User: The target is the energy transducer TonB from Sporocytophaga.

Target sequence: MFRFILLFILILPVKTFGQNYKAAESSADSIIPATFKGDLQKFLVKTLKYPPEAVKEGIQGKVVVAFSVDTNGVISNPRVEKSVHESLDNEALRLIRLMPPWNPATQNGKTVMSEKSFPVIFRVTEK

Starting binder: MRKRRPHIISPDFPPEYPKSEASKRLMAALLYYENRGIDIFDPEVNKIIDELFEEVDEEYDNQ

Predicted starting complex, target first:
């Protein structure tokens, strides 16, 4: 009787509590992401230049670059996640290297390190 | 002789203040496809995106 009760209590409360713990960790996926300070569209328009050689050759595509944002908003590890062409890739990386510090991501009110993926579409139309 | 017009856009930043109706339609389409993981250079989607870029170009030409 007593051994059966102890096993029942130990198994049920721990498993139920552990499941709630895992559910709470899963809900932590809803962190507040890092954000650019100011007007990002204006920064893009001012900073990004379509490489003249790529325009001349009609080279286009979507480059995806990524970078880390630390707890102080400092950008590091700029890298190409989706490559199109060396000229477009290098221009997208140049943009990231010129960015000022971001607002860092937060989780439960605390700053955390995060990763940002940044797609840049280069498109040429003919007229 | 045709002129090439370069465009650079990031779809991750929804337009808060799009400059024009053509720009709004283009940005809405880019966001729609990005949210679904659809490649905008896929041939069927690319036709739609090309038409939207042409609308933006026509609007700029008429300024």
């Amino acid at each position: 009787m007593f051994r059966f009760i102890l096993l029942f209590i130990l198994i049920l409360p721990v498993k139920t509590f552990g499941q709630n713990y895992k559910a709470a960790e899963s809900s932590a996926d809803s962190i507040i992401p890092a954000t650019f300070k100011g007007d990002l569209q204006k920064f893009l328009v001012k900073t990004l230049k379509y490489p003249p050689e790529a325009v001349k050759e009609g080279i286009q595509g979507k480059v995806v670059v990524a970078f880390s944002v630390d707890t102080n908003g400092v950008i590091s590890n700029p890298r190409v996640e989706k490559s199109v062409h060396e000229s477009l890739d290098n221009e997208a990386l140049r943009l990231i290297r010129l960015m000022p510090p971001w607002n860092p991501a937060t989780q439960n009110g605390k700053t955390v390190m995060s990763e940002k993926s940044f797609p840049v579409i280069f498109r040429v139309t003919e007229k | 002789m045709r002129k090439r017009r370069p465009h650079i856009i990031s779809p991750d930043f929804p337009p808060e203040y799009p400059k024009s109706e053509a720009s709004k339609r283009l940005m809405a389409a880019l966001l729609y496809y990005e949210n679904r993981g659809i490649d905008i250079f896929d041939p069927e989607v690319n036709k739609i995106i090309d038409e939207l870029f042409e609308e933006v170009d026509e609007e700029y030409d008429n300024q």

Model: All the structures and changes in binding discussed here come from computation, not measurement.

User: Binder R4 lies against target V55, G58 and V124, hydrogen-bonds to K56's backbone and forms a salt bridge with E126. Binder D39 grazes target K82, and binder I40 rests on target I121. What would R4→G, D39→E and I40→Q do to binding?

Model: It would probably weaken, and no reliable complex emerges. Glycine cannot supply arginine's charge or packing, a plausible cost, though the mutations are not separated.

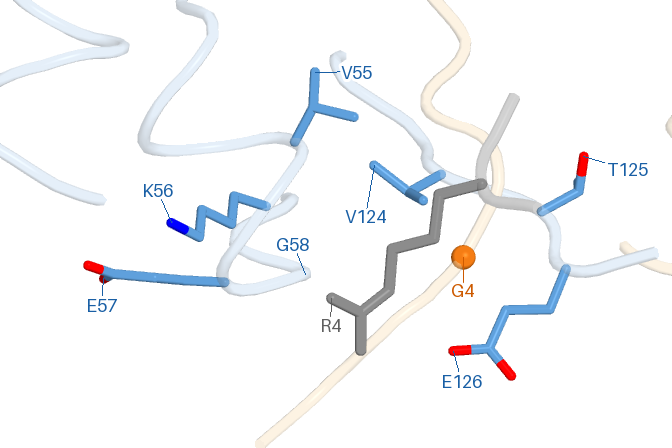
R4→G near target V55, K56 and E126, overlaid on the earlier pose, with the old side chain gray, the new one orange and target residues blue. These views use one predicted model apiece and draw its polar contacts as dashes; the text goes by what most predictions agree on, which may be fewer bonds.

User: In the binder's strand, K3 pairs backbones with target K127, R4 reaches target E126, and H7 pairs with target R123 and hydrogen-bonds to T125. Might K3→E, R4→K and H7→F bind more poorly?

Model: Yes, poorer binding is expected, with the binder's placement uncertain. Lysine keeps the positive charge, so either charge alone is insufficient or the other mutations do the harm.

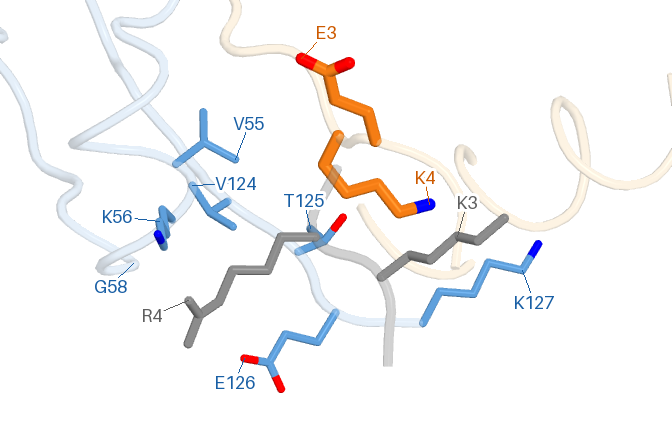
R4→K and K3→E near target E126 and K127, overlaid on the earlier pose.

User: Binder R4 pairs with target E126, while binder F41, in a loop, covers target Q60, G61, K62 and R123. Does R4→E with F41→T bind more tightly or more loosely?

Model: More loosely, by prediction, and without a dependable pose. Glutamate could repel target E126, and threonine offers much less surface than the ring.

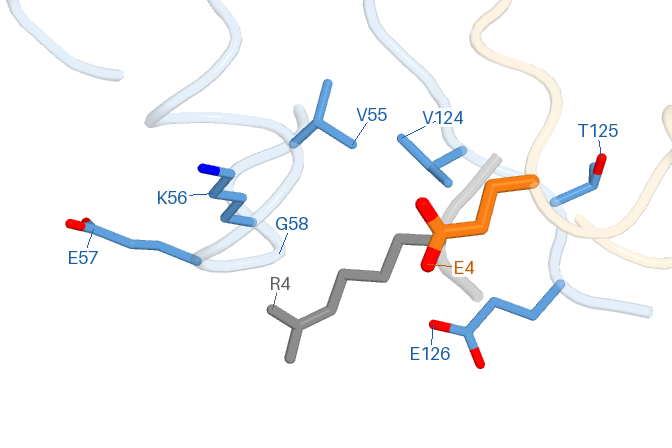
R4→E near target V55, K56 and E126.

User: Binder R5 pairs backbones with target T125, close to the like-charged K127. Binder F13, in a loop, touches target L40 and F118. After R5→K and F13→W, how well does it bind?

Model: Probably less well than the start, which remains the best design so far. With no trustworthy structure, I can only suggest that tryptophan is too bulky there.

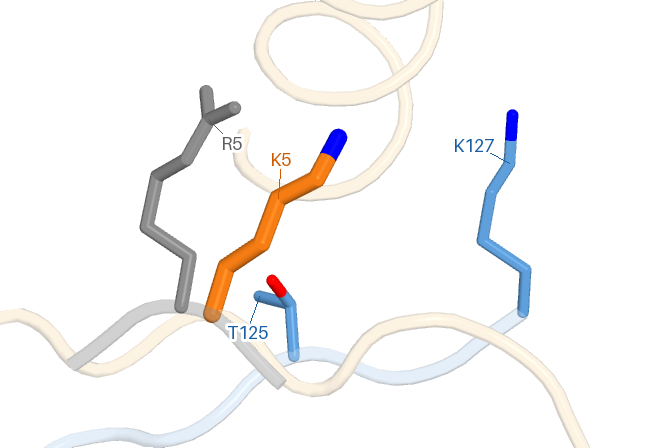
R5→K near target T125 and K127.

User: Suppose F13→I and F41→W replace the binder rings that touch target L40 and F118, and target Q60, G61, K62 and R123, respectively. What happens to binding?

Model: It would likely improve, making this the best design so far. Binder I13 meets target Q41 and L44, while W41 keeps Q60, G61 and R123 but leaves K62. Binder R4 gains a hydrogen bond to target V55's backbone and loses G58. Isoleucine may suit the target's helix, and tryptophan the broad patch beside its strands, but neither is tested alone.

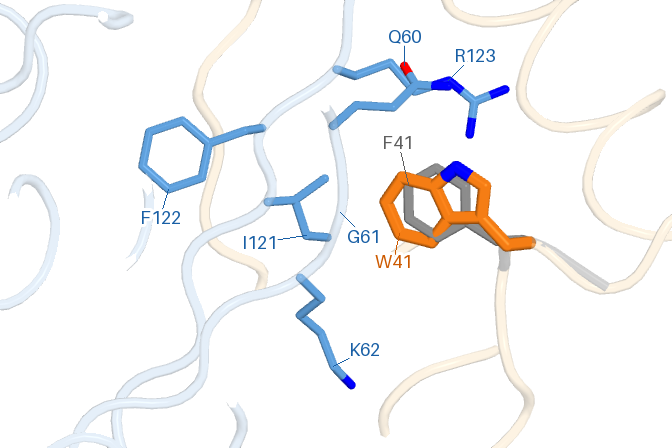
F41→W near target Q60, G61 and R123, with the old binder overlaid on the new pose.

User: Binder H7 lies on target R123 and T125, binder D12 on target P119, and binder W41 on target Q60, G61 and R123. Might H7→G, D12→F and W41→D bind more poorly?

Model: Yes, far poorer binding is expected, and no convincing complex forms. Removing the rings at 7 and 41 may strip the packing around target R123, and glycine could loosen the strand.

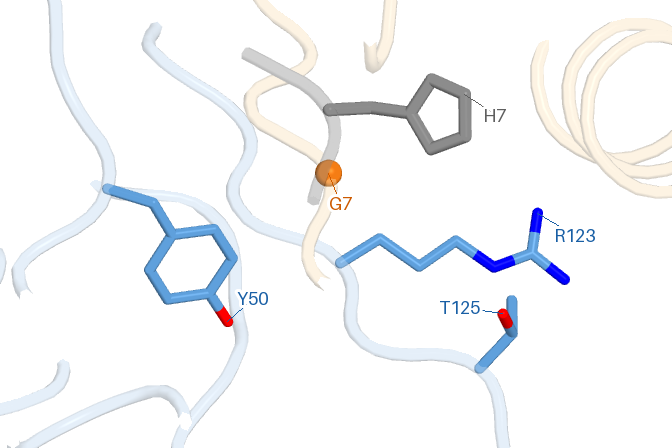
H7→G near target Y50, R123 and T125.

User: Binder R4 holds target V55, K56, V124 and E126, binder P14 has no lasting contact, and binder I40 touches target I121. Is R4→A with P14→V and I40→L tighter or looser?

Model: Much looser in the prediction, with no settled pose. Alanine cannot make arginine's salt bridge, though losing proline's rigidity or reshaping position 40 could matter too.

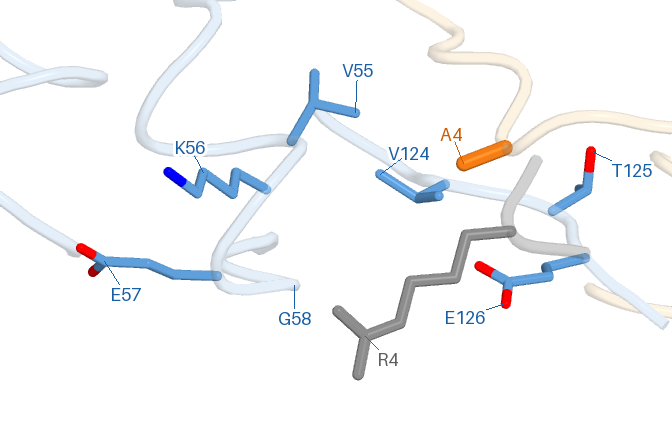
R4→A near target V55, K56 and E126.

User: In the binder's first helix, L30 touches target I121 and E34 forms a salt bridge with target K62. Binder R4 still bridges to target E126. How well does it bind after R4→F, L30→I and E34→L?

Model: Probably less well than before. Binder F4 lies against target V55, G58, V124 and E126, but without arginine's hydrogen bonds or salt bridge. Binder I30 and L34 only brush the target, and binder P11 leaves target I121. Greasy side chains apparently do not make up for the lost polar contacts.

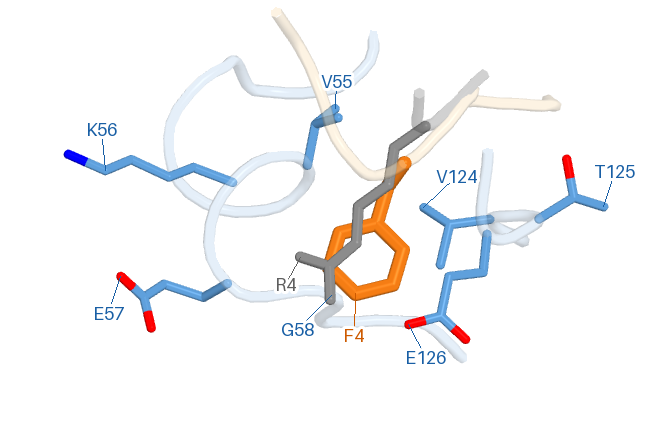
R4→F near target V55, G58, V124 and E126.

User: Binder N35, in the first helix, makes no steady target contact. Suppose N35→A is introduced; what happens?

Model: Binding would probably weaken. Alanine makes no steady contact either, so the interface does not explain it.

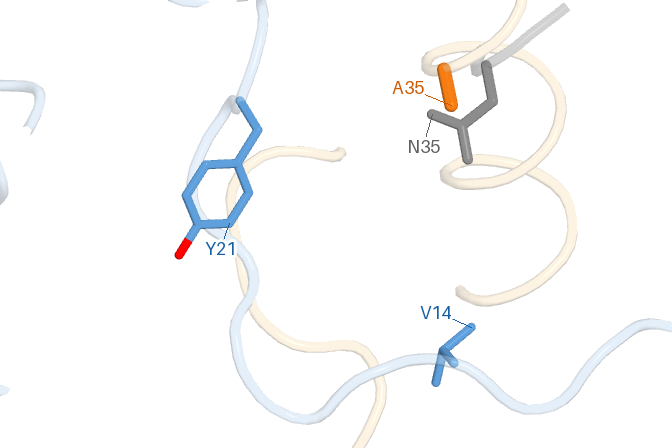
N35→A with target V14 and Y21.

User: Binder R5 bonds to target T125 through the backbone, and binder L52, in the second helix, has no regular contact. Might R5→Q with L52→R bind more poorly?

Model: Yes, much poorer binding is expected. Binder Q5 keeps the strand pairing but loses a further hydrogen bond to target T125, and R52 gains nothing. That seems little for such a drop, so replacing leucine may disturb the binder's own packing.

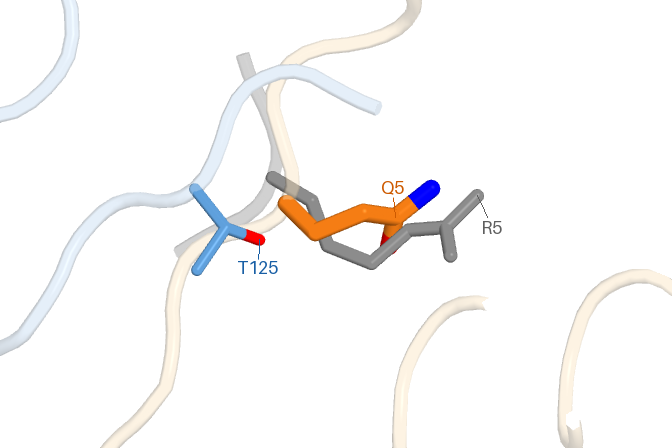
R5→Q beside target T125.

User: Binder E34 pairs with target K62. Does E34→F alone bind more tightly or more loosely than the best design so far?

Model: It is predicted to bind far more loosely, with no reliable placement. Phenylalanine, like leucine earlier, cannot form the salt bridge, which suggests that this site wants a negative charge.

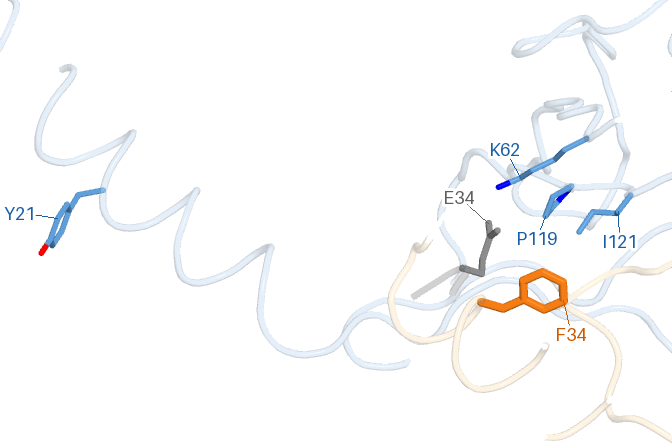
E34→F near target K62, P119 and I121.

User: Binder H7 and W41 both touch target R123, H7 also hydrogen-bonds to target T125, and binder E16 has no steady contact. How is binding after H7→L, E16→R and W41→D?

Model: Probably far worse, and the pose is uncertain. Leucine lacks histidine's polar atoms and aspartate lacks tryptophan's broad face, so either could be responsible, as could the charge reversal at 16.

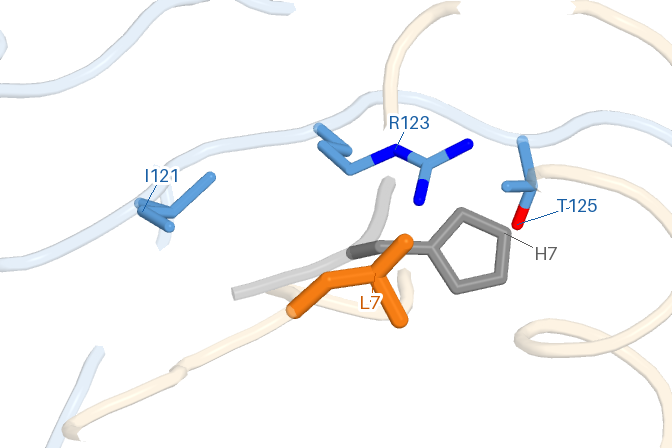
H7→L near target I121, R123 and T125.

User: Just past the strand, binder S10 touches target F118 and hydrogen-bonds to P119's backbone. What would S10→N do?

Model: Binding would likely improve, and this becomes the best design so far. Binder N10 keeps that hydrogen bond and now rests against target P119. The longer amide may fit more snugly while still donating the bond.

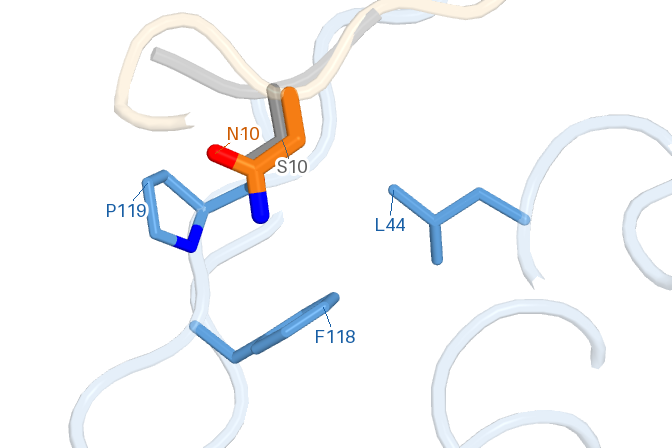
S10→N near target L44, F118 and P119.

User: Binder I9 ends the strand, pairing backbones with target I121. Might I9→L bind more poorly?

Model: Yes, far poorer binding is expected. The pairing survives, and binder R5 even gains a hydrogen bond to target T125, so the contacts leave the drop unexplained.

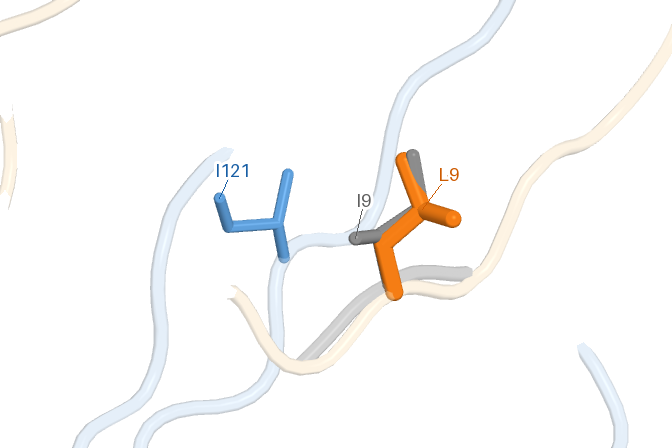
I9→L beside target I121.

User: Binder M27, in the first helix, has no persistent target contact. Is M27→Y tighter or looser?

Model: Neither; it should bind about as well. Tyrosine finds no steady partner either, and the mutation is not kept.

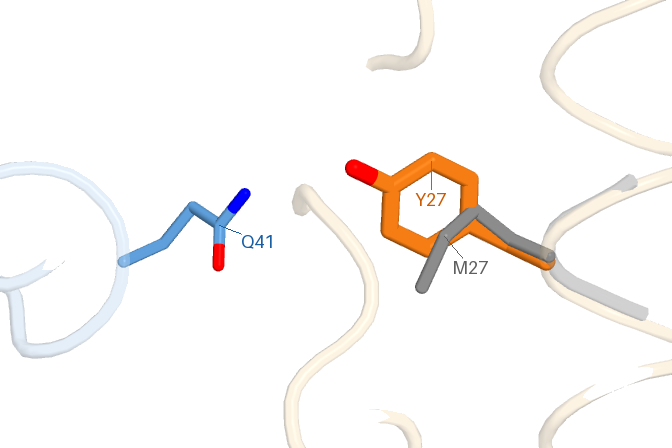
M27→Y with target Q41.

User: Binder N35 has no lasting contact with the target. How well does it bind after N35→P?

Model: Probably far less well, with no credible pose. Proline may disrupt the helix that carries binder E34. Since alanine is also unfavorable, asparagine itself may help shape this region.

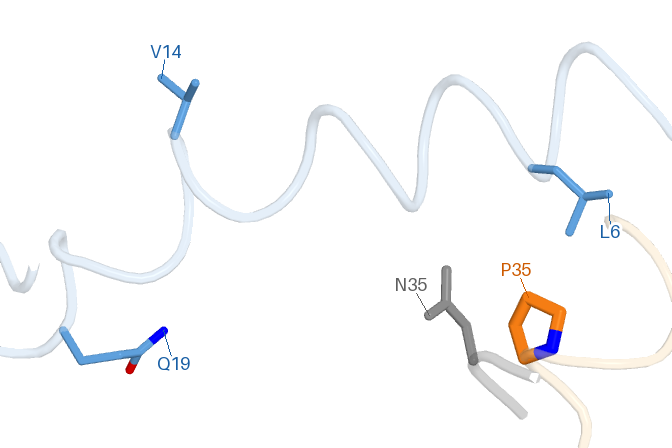
N35→P with target L6, V14 and Q19.

User: Binder I9 pairs with target I121, binder D12 touches target P119, and binder P18 has no steady contact. Suppose I9→L, D12→F and P18→I come together; what happens?

Model: Binding would likely improve greatly, giving a new best design so far. Binder L9 keeps the pairing, F12 lies on target P119, and I18 has no steady contact. Binder Y17 now reaches target D39, and binder R5 adds a hydrogen bond to target T125. An aromatic ring plausibly suits proline better than aspartate does, and replacing P18 may let the loop shift. Because I9→L alone is unfavorable, the gain probably comes from its companions or from the combination.

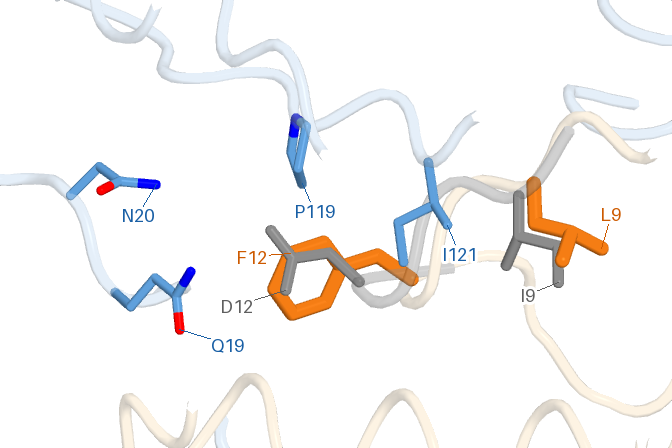
I9→L and D12→F near target P119 and I121.

User: Binder L30 touches target I121, and binder E34 pairs with target K62. Might L30→V with E34→V bind more poorly?

Model: Yes, much poorer binding is expected. Binder V30 scarcely reaches target I121, and V34 loses the salt bridge. Binder N10 gains target L44, but binder R5 loses its extra bond to target T125. Valine is probably too short, and it suits helices poorly.

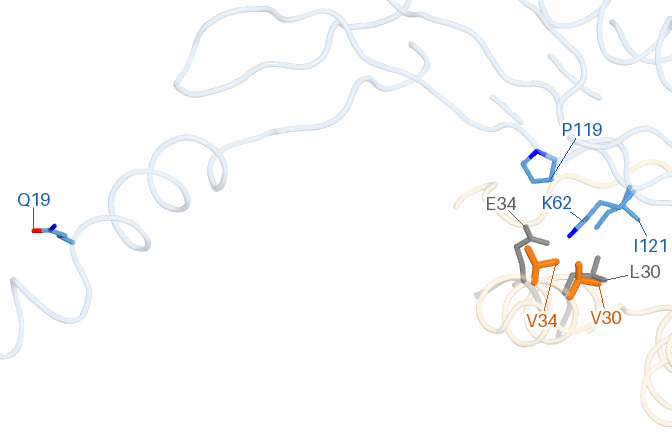
E34→V and L30→V near target K62 and I121.

User: Binder N10 touches target F118 and hydrogen-bonds to P119's backbone, while binder W41 covers target Q60, G61 and R123. Is N10→D with W41→V tighter or looser?

Model: Far looser, as modelled, with no dependable complex. Aspartate's side chain cannot donate a hydrogen bond as serine or asparagine can, and valine covers little surface. Either could account for it.

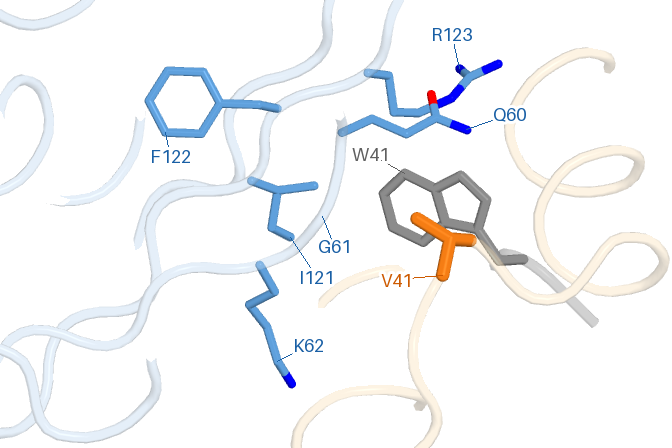
W41→V near target Q60, G61 and R123.

User: Which design is best overall, and what does this target want?

Model: The best carries I9→L, S10→N, D12→F, F13→I, P18→I and F41→W. It is predicted to bind far better than the start, with a confidently modelled interface.

Final binder: MRKRRPHILNPFIPPEYIKSEASKRLMAALLYYENRGIDIWDPEVNKIIDELFEEVDEEYDNQ

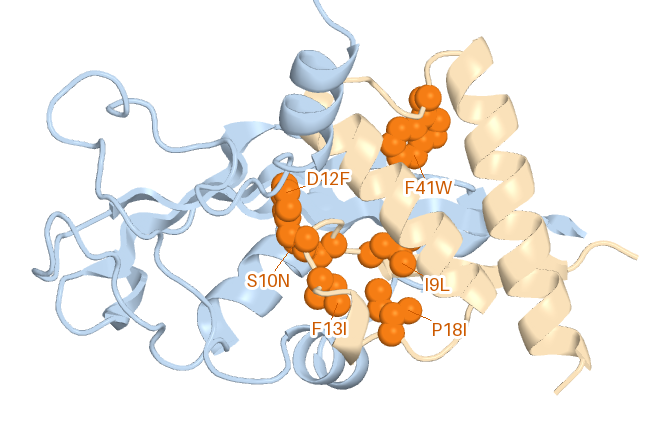
The final complex, with the target pale blue, the binder pale orange and side chains that differ from the start as orange spheres.

The predictions favor a binder strand, positions 3 to 9, paired along target I121 to K127. It carries arginine at 4 for target E126 and the nearby backbone, and histidine at 7 for target R123 and T125, though neither is changed alone. Binder P6 and I8 pack around target Y50. The following loop does best with a hydrogen-bond donor at 10 and an aromatic at 12, both against target P119, and isoleucine at 13 against target L40, Q41 and L44.

Elsewhere, they favor leucine at binder 30 for target I121, glutamate at 34 for target K62, and a large aromatic at 41 over target Q60, G61 and R123. Binder N46, D50, F53, D57 and D61 line target R123, T125 and K127, but are untested.

The predictions argue against trading salt bridges for hydrophobic side chains, shrinking position 41, introducing leucine at 9 on its own, and replacing N35 with alanine or proline, even though it has no steady contact with the target.